# Reading a minibinder interface on a RelE/ParE family toxin

This site asks a binder to cover aromatic and aliphatic side chains while also meeting the lysines and acidic residues around them. Burying nonpolar surface is generally favorable, but burying a charge without a partner is costly. The target is a type II toxin-antitoxin system RelE/ParE family toxin from Sphingobacteriaceae, possibly one domain of it, and the binder is a helical protein of 80 residues.

Target sequence: MEIIWTLTAKNTFKNNIKYLLKEWSKKEVDNFINEVYKKLETLSEYPLIGTLDEDLKCRKFVIVKQITLLYNFEGNNLYLLNFWNNYQKPLKKTTLESYSNSFLISSITS

Starting binder: MELKFKILLELVAVMDKDDVKLMANGQLEKMAKKSPKEFDSFAKFVAKESKKKKYKKDPRVKELLKIFAKVKKKIKKAKQ

Every structure and every effect on binding here is computed, not measured. All substitutions are in the binder, and each variant is made from, and compared with, the best design so far.

## The first helix

What happens on changing leucine 11 to isoleucine?

Prediction: Binding is greatly strengthened in the model, and this becomes the best design so far. Like the leucine, Ile11 nestles among target Trp5, Phe13, Val36 and Tyr37, while binder Met23 newly reaches target Asp30. With the partners at position 11 unchanged, isoleucine's branching near the backbone may simply fit this nonpolar pocket better.

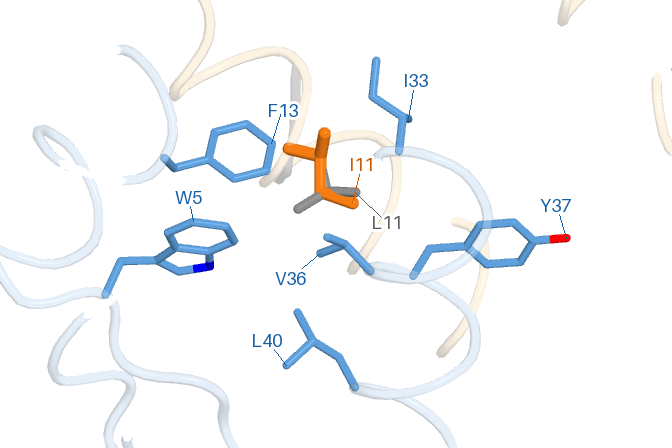
Leucine 11 (gray) to isoleucine (orange), with target residues in blue, including Trp5, Phe13, Val36 and Tyr37. Here and below, any dashes link polar atoms that lie close in one sampled model; the text counts only contacts that most of the models share.

How does lysine 6 to asparagine fare?

Prediction: Predicted affinity is far lower. Lys6 forms a salt bridge with target Glu2, whereas the shorter, neutral asparagine finds no lasting partner. Losing that charge pairing is a plausible cause.

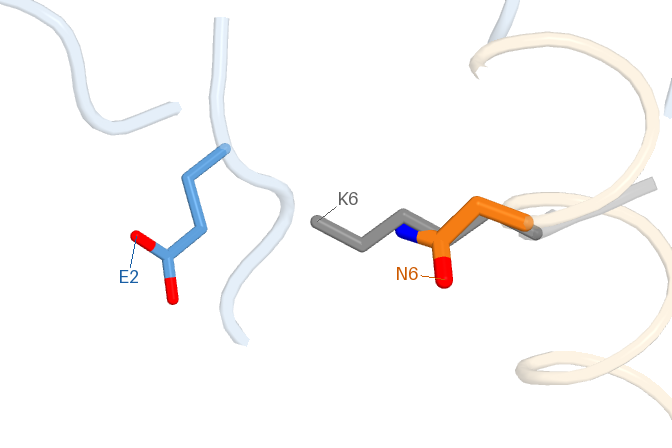
Lysine 6 to asparagine, beside target Glu2.

## Both helices and the loop between them

What follows from glutamate 10 to glutamine, glycine 26 to serine and glutamine 27 to valine?

Prediction: The variant scores above the best design so far and replaces it, carrying these substitutions forward along with Ile11. Glu10 sits near the like charge of target Glu2; neutral Gln10 instead hydrogen-bonds to the target's Ile3 backbone and to Trp5, and rests against that ring.

In the second helix, glycine has no stable partner, but Ser26 touches target Asp30 and Ile33 and makes a backbone hydrogen bond to Asn34. Val27 trades glutamine's hydrogen bond to target Asp30 for contact with Tyr37. Any of these changes could contribute, and none is tested alone.

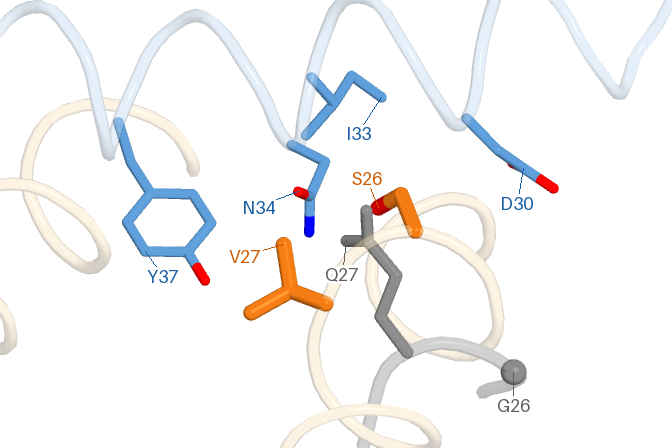
Glutamine 27 to valine and glycine 26 to serine, with target Asp30, Ile33, Asn34 and Tyr37.

What about phenylalanine 5 to asparagine, methionine 23 to asparagine and glutamate 29 to leucine?

Prediction: This combination is predicted to weaken binding. Binder positions 5 and 29 stay clear of the target. Met23 only grazes target Ile33, while Asn23 lies against Val29 and Ile33 and hydrogen-bonds to Asp30. Losses elsewhere may outweigh this: binder Leu22 leaves target Val29 and Ile33, and binder Gln10 drops its hydrogen bond to target Trp5.

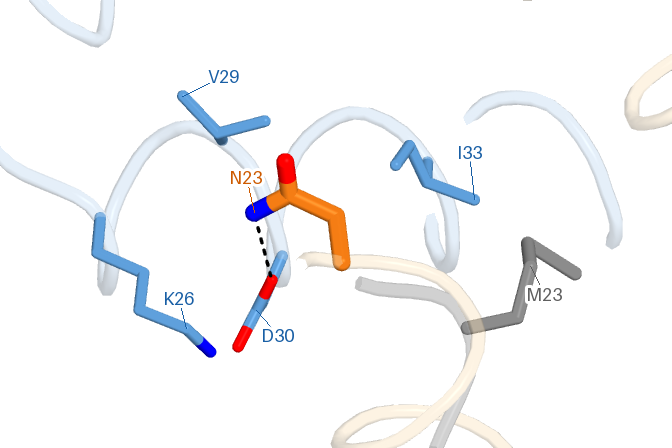
Methionine 23 to asparagine near target Val29, Asp30 and Ile33, with the old binder laid onto the new pose.

What is the effect of valine 14 to alanine, aspartate 19 to valine and glutamate 29 to leucine?

Prediction: The model finds this variant much less likely to bind. Ala14 keeps target Trp5 and Phe13 but falls short of Lys10. Val19 exchanges a salt bridge to target Lys18 for nonpolar contact with Ile17, and Leu29 remains off the interface. Either loss could matter.

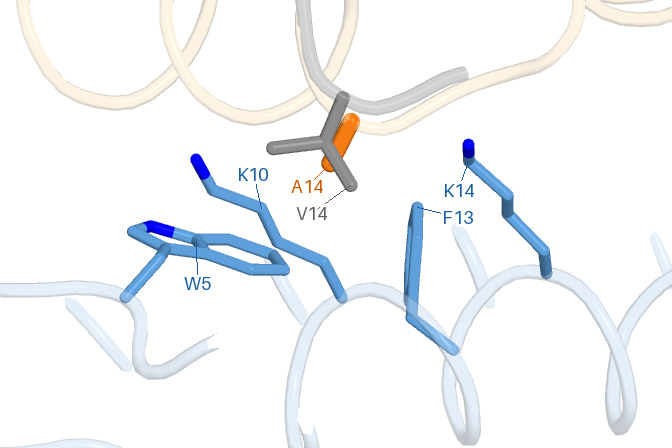
Valine 14 to alanine, with target Trp5, Lys10, Phe13 and Lys14.

How do valine 14 to leucine, aspartate 16 to tyrosine and lysine 30 to alanine compare?

Prediction: Together they score far below the best design so far. Leu14 keeps valine's partners, but binder Ile11 loses target Trp5, perhaps through crowding. In the loop, Tyr16 merely brushes target Lys18, where aspartate makes a salt bridge. Binder position 30 hardly reaches target Asn34 in either form.

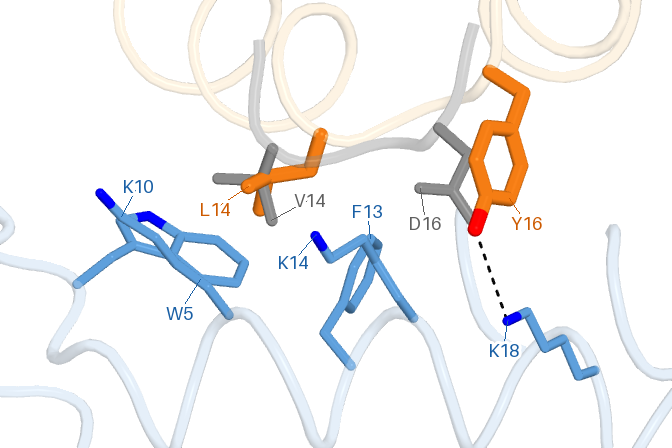
Valine 14 to leucine and aspartate 16 to tyrosine, with target Trp5, Lys10, Phe13 and Lys18.

What does lysine 4 to glutamate do?

Prediction: It is predicted to weaken binding sharply. Both side chains lie along target Tyr37 and Glu41, but glutamate brings a negative charge next to Glu41. Repulsion is the likely explanation.

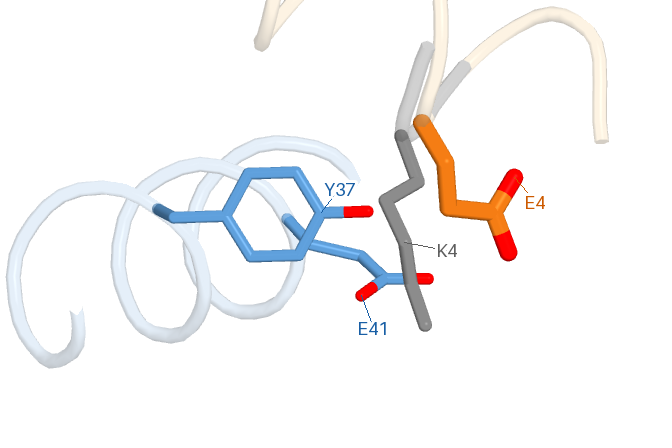
Lysine 4 to glutamate, beside target Tyr37 and Glu41.

What comes of valine 14 to alanine, asparagine 25 to glutamate and glutamate 38 to aspartate?

Prediction: Predicted affinity is lower. Ala14 again misses target Lys10, and Glu25 gives up asparagine's faint contact with target Lys26 and Asp30. Binder position 38, in the third helix, touches the target in neither form. Binder Leu22 also slips from target Val29 and Ile33 toward Lys26, so the cost may be shared.

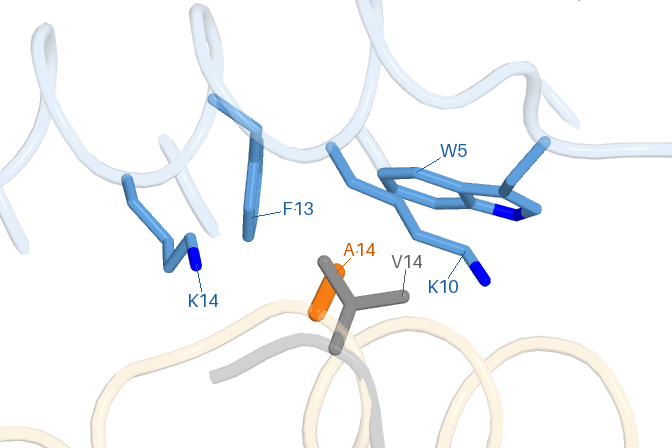
Valine 14 to alanine, shown among target Trp5, Lys10, Phe13 and Lys14.

How does the binder respond to leucine 8 to phenylalanine, leucine 22 to tryptophan and lysine 30 to histidine?

Prediction: By the model, binding becomes far less likely. Phe8 meets target Tyr37 as leucine does, and His30 loses a marginal contact with target Asn34. Trp22 keeps target Val29 but swaps Ile33 for Leu21 and Lys26. Binder Ser26 comes away from target Asp30 and Ile33, and binder Val27 from Tyr37, suggesting that the large ring displaces the second helix.

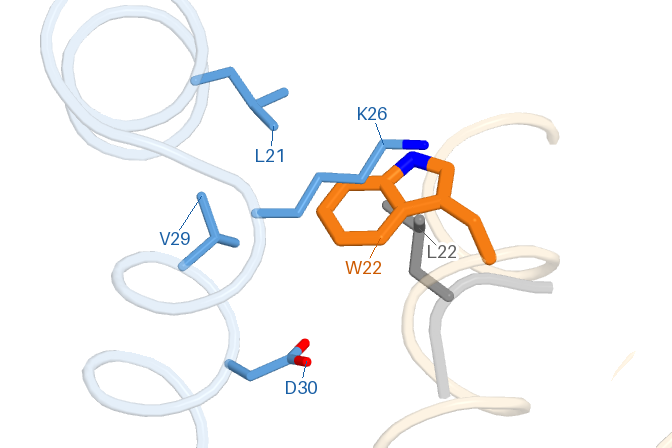
Leucine 22 to tryptophan near target Leu21, Lys26 and Val29, with the old binder laid onto the new pose.

What happens with leucine 3 to serine, lysine 4 to isoleucine and glutamine 10 to tyrosine?

Prediction: The variant scores far below the best design so far. The model cannot place it reliably, so its contacts are unknown. The substitutions remove Leu3's light touch on target Met1, Glu41 and Ser44, Lys4's charge near target Glu41, and the Gln10 amide that bonds to target Ile3 and Trp5.

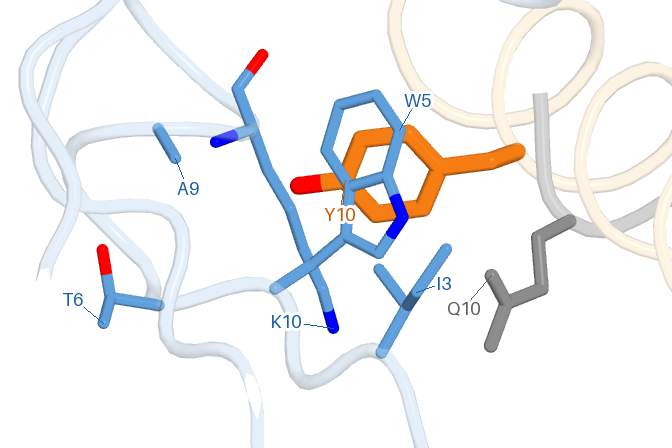
Glutamine 10 to tyrosine near target Ile3, Trp5 and Lys10, with the variant laid onto the earlier design's pose.

What does methionine 23 to asparagine do by itself?

Prediction: Modelled affinity drops steeply. Asn23 sits more closely against target Ile33 than methionine does, yet binder Ile11 loses target Trp5, binder Leu22 loses target Val29, and the salt bridge from binder Asp16 to target Lys18 breaks. The substitution seems to act by shifting the wider interface.

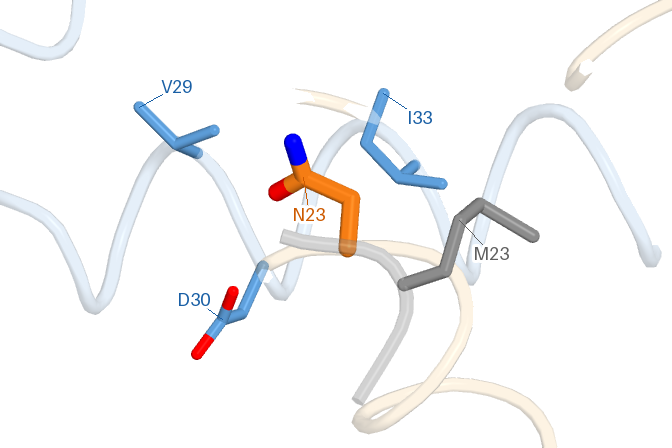
Methionine 23 to asparagine, with target Val29, Asp30 and Ile33.

How do leucine 3 to threonine, glutamine 10 to tyrosine and isoleucine 11 to tyrosine fare?

Prediction: They are predicted to weaken binding greatly. Thr3 settles against target Glu41, and Tyr10 touches target Trp5 and Lys10 but lacks glutamine's hydrogen bonds. Tyr11 leaves target Trp5 and hydrogen-bonds to the backbone of Ile33 and Tyr37. Binder Val14 loses target Trp5 too, so the added rings may be too bulky here.

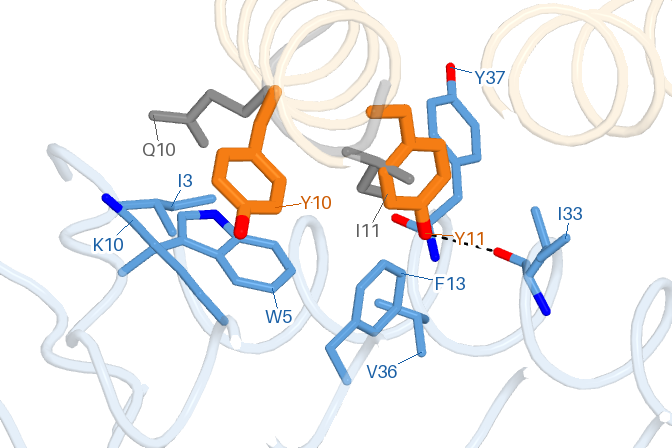
Isoleucine 11 to tyrosine and glutamine 10 to tyrosine, with target Trp5, Phe13, Ile33 and Tyr37.

What results from lysine 4 to arginine, valine 14 to tryptophan and aspartate 19 to glutamine?

Prediction: Predicted affinity is much lower. Arg4 gains a salt bridge to target Glu41, while Gln19 trades the bridge to target Lys18 for a hydrogen bond to the Lys14 backbone. Trp14 loses target Phe13, and binder Ile11 loses both Phe13 and Tyr37. The tryptophan may pry the nonpolar core apart.

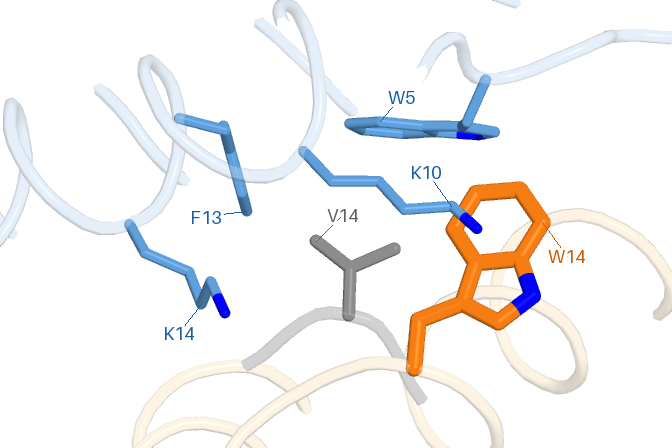
Valine 14 to tryptophan, with target Trp5, Lys10, Phe13 and Lys14.

## The second helix

What is the effect of alanine 24 to methionine?

Prediction: The model rates binding as far less likely. Neither side chain holds a contact with the target, so direct contacts do not explain the result. An indirect shift is possible, since binder Met23 takes over target Val29 and Ile33 from binder Leu22.

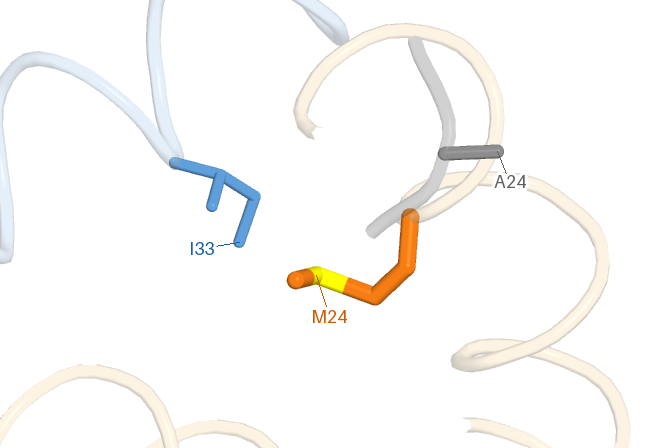
Alanine 24 to methionine, with target Ile33.

How does aspartate 19 to valine fare alone?

Prediction: It scores far below the best design so far. Valine only skims target Ile17 and cannot replace aspartate's salt bridge to Lys18. Binder Asp16 loses its bridge to that lysine as well, which suggests that charge pairing secures this edge of the site.

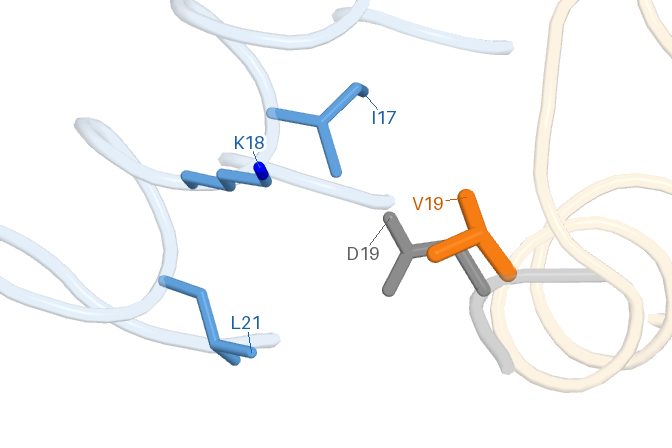
Aspartate 19 to valine, with target Ile17, Lys18 and Leu21.

What about valine 14 to alanine, aspartate 19 to threonine and lysine 30 to aspartate?

Prediction: Binding is much weaker in the model. Ala14 falls short of target Lys10, Thr19 touches target Ile17 instead of pairing with Lys18, and the binder's new Asp30 loses lysine's slight contact with target Asn34. The result fits a need for negative charge at position 19, without isolating it.

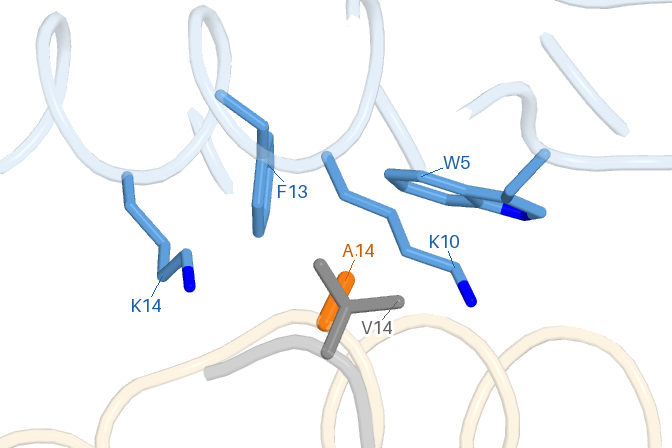
Valine 14 to alanine, beside target Trp5, Lys10, Phe13 and Lys14.

What follows from leucine 22 to valine, methionine 23 to isoleucine and asparagine 25 to histidine?

Prediction: Computed affinity falls a long way. The shorter Val22 no longer reaches target Val29 or Ile33, and His25 loses asparagine's faint contacts. Ile23 does rest on target Ile33, but binder Ser26 leaves that residue and target Asp30, so the helix appears less well seated.

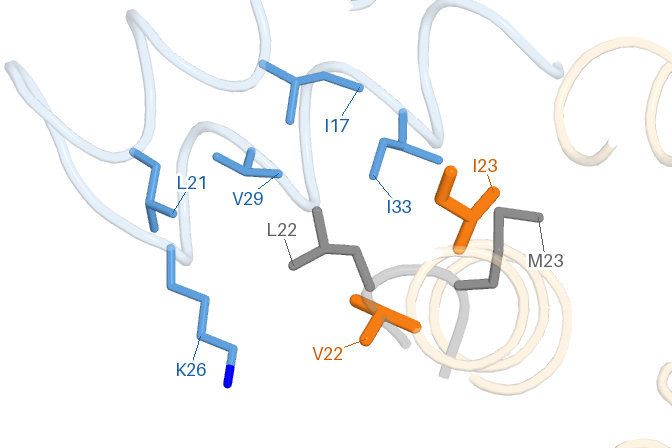
Leucine 22 to valine and methionine 23 to isoleucine, with target Leu21, Lys26, Val29 and Ile33.

## Side chains facing target Ile3 and Ile33

What does isoleucine 7 to valine do?

Prediction: It is predicted to weaken binding greatly. Ile7 spans target Ile3, Tyr37, Leu40 and Glu41, whereas valine, one carbon smaller, keeps only Tyr37 and Leu40. No other contact changes, which points to an underfilled pocket.

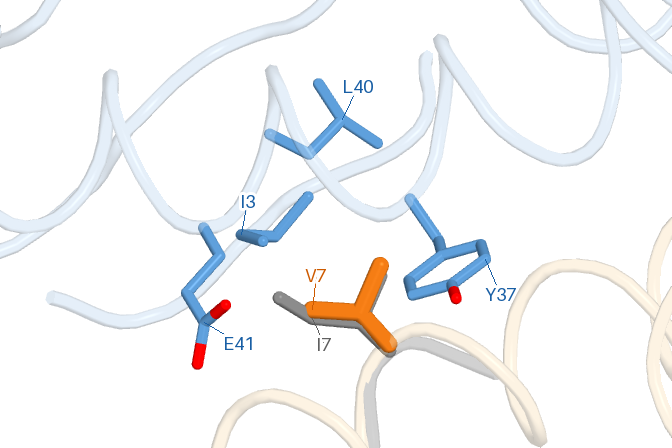
Isoleucine 7 to valine, with target Ile3, Tyr37, Leu40 and Glu41.

What happens on changing methionine 23 to glycine?

Prediction: Predicted affinity is lower. Both residues make only glancing contact with target Ile33, but binder Ile11 loses target Trp5 and Phe13, and binder Leu22 loses Ile33. Methionine favors a helix more than glycine or asparagine does, so it may help by steadying the binder.

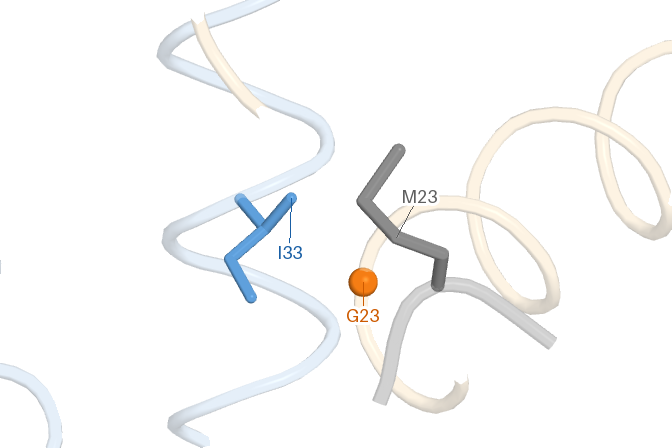
Methionine 23 to glycine, with target Ile33.

## What this target wants from a binder

The overall best design combines leucine 11 to isoleucine, glutamate 10 to glutamine, glycine 26 to serine and glutamine 27 to valine. It scores far above the start, and the model is confident in its interface.

Final binder: MELKFKILLQIVAVMDKDDVKLMANSVLEKMAKKSPKEFDSFAKFVAKESKKKKYKKDPRVKELLKIFAKVKKKIKKAKQ

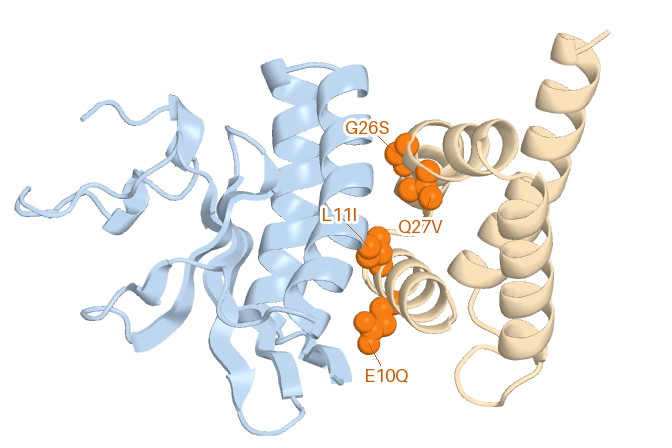
The whole final complex, with the target in pale blue, the binder in pale orange and the side chains that differ from the start as orange spheres.

The predictions favor closely fitted aliphatic side chains in the center. Binder Ile7 and Ile11, flanked by Leu8 and Val14, cover the surface formed by target Ile3, Trp5, Phe13, Val36, Tyr37 and Leu40. Single substitutions support isoleucine at both 7 and 11. Binder Met15 and Leu22 extend the cover over target Ile17, Val29 and Ile33. Neutral Gln10, small Ser26 and nonpolar Val27 are favored as a group.

At the rim, the predictions favor complementary charge: lysine at binder position 4 near target Glu41, and aspartates at 16 and 19 facing target Lys18. Lys6 is also worth keeping, although its bridge to target Glu2 is not a steady feature of the final model.

They argue against an acid at binder position 4, a smaller side chain at 7 and loss of the charge at 19. Variants with large rings at 10, 11, 14 or 22, or alanine at 14, also score lower, though always alongside other substitutions. Replacing Met23 or Ala24 is disfavored even though they scarcely meet the target, so a position with little contact is not necessarily free to change.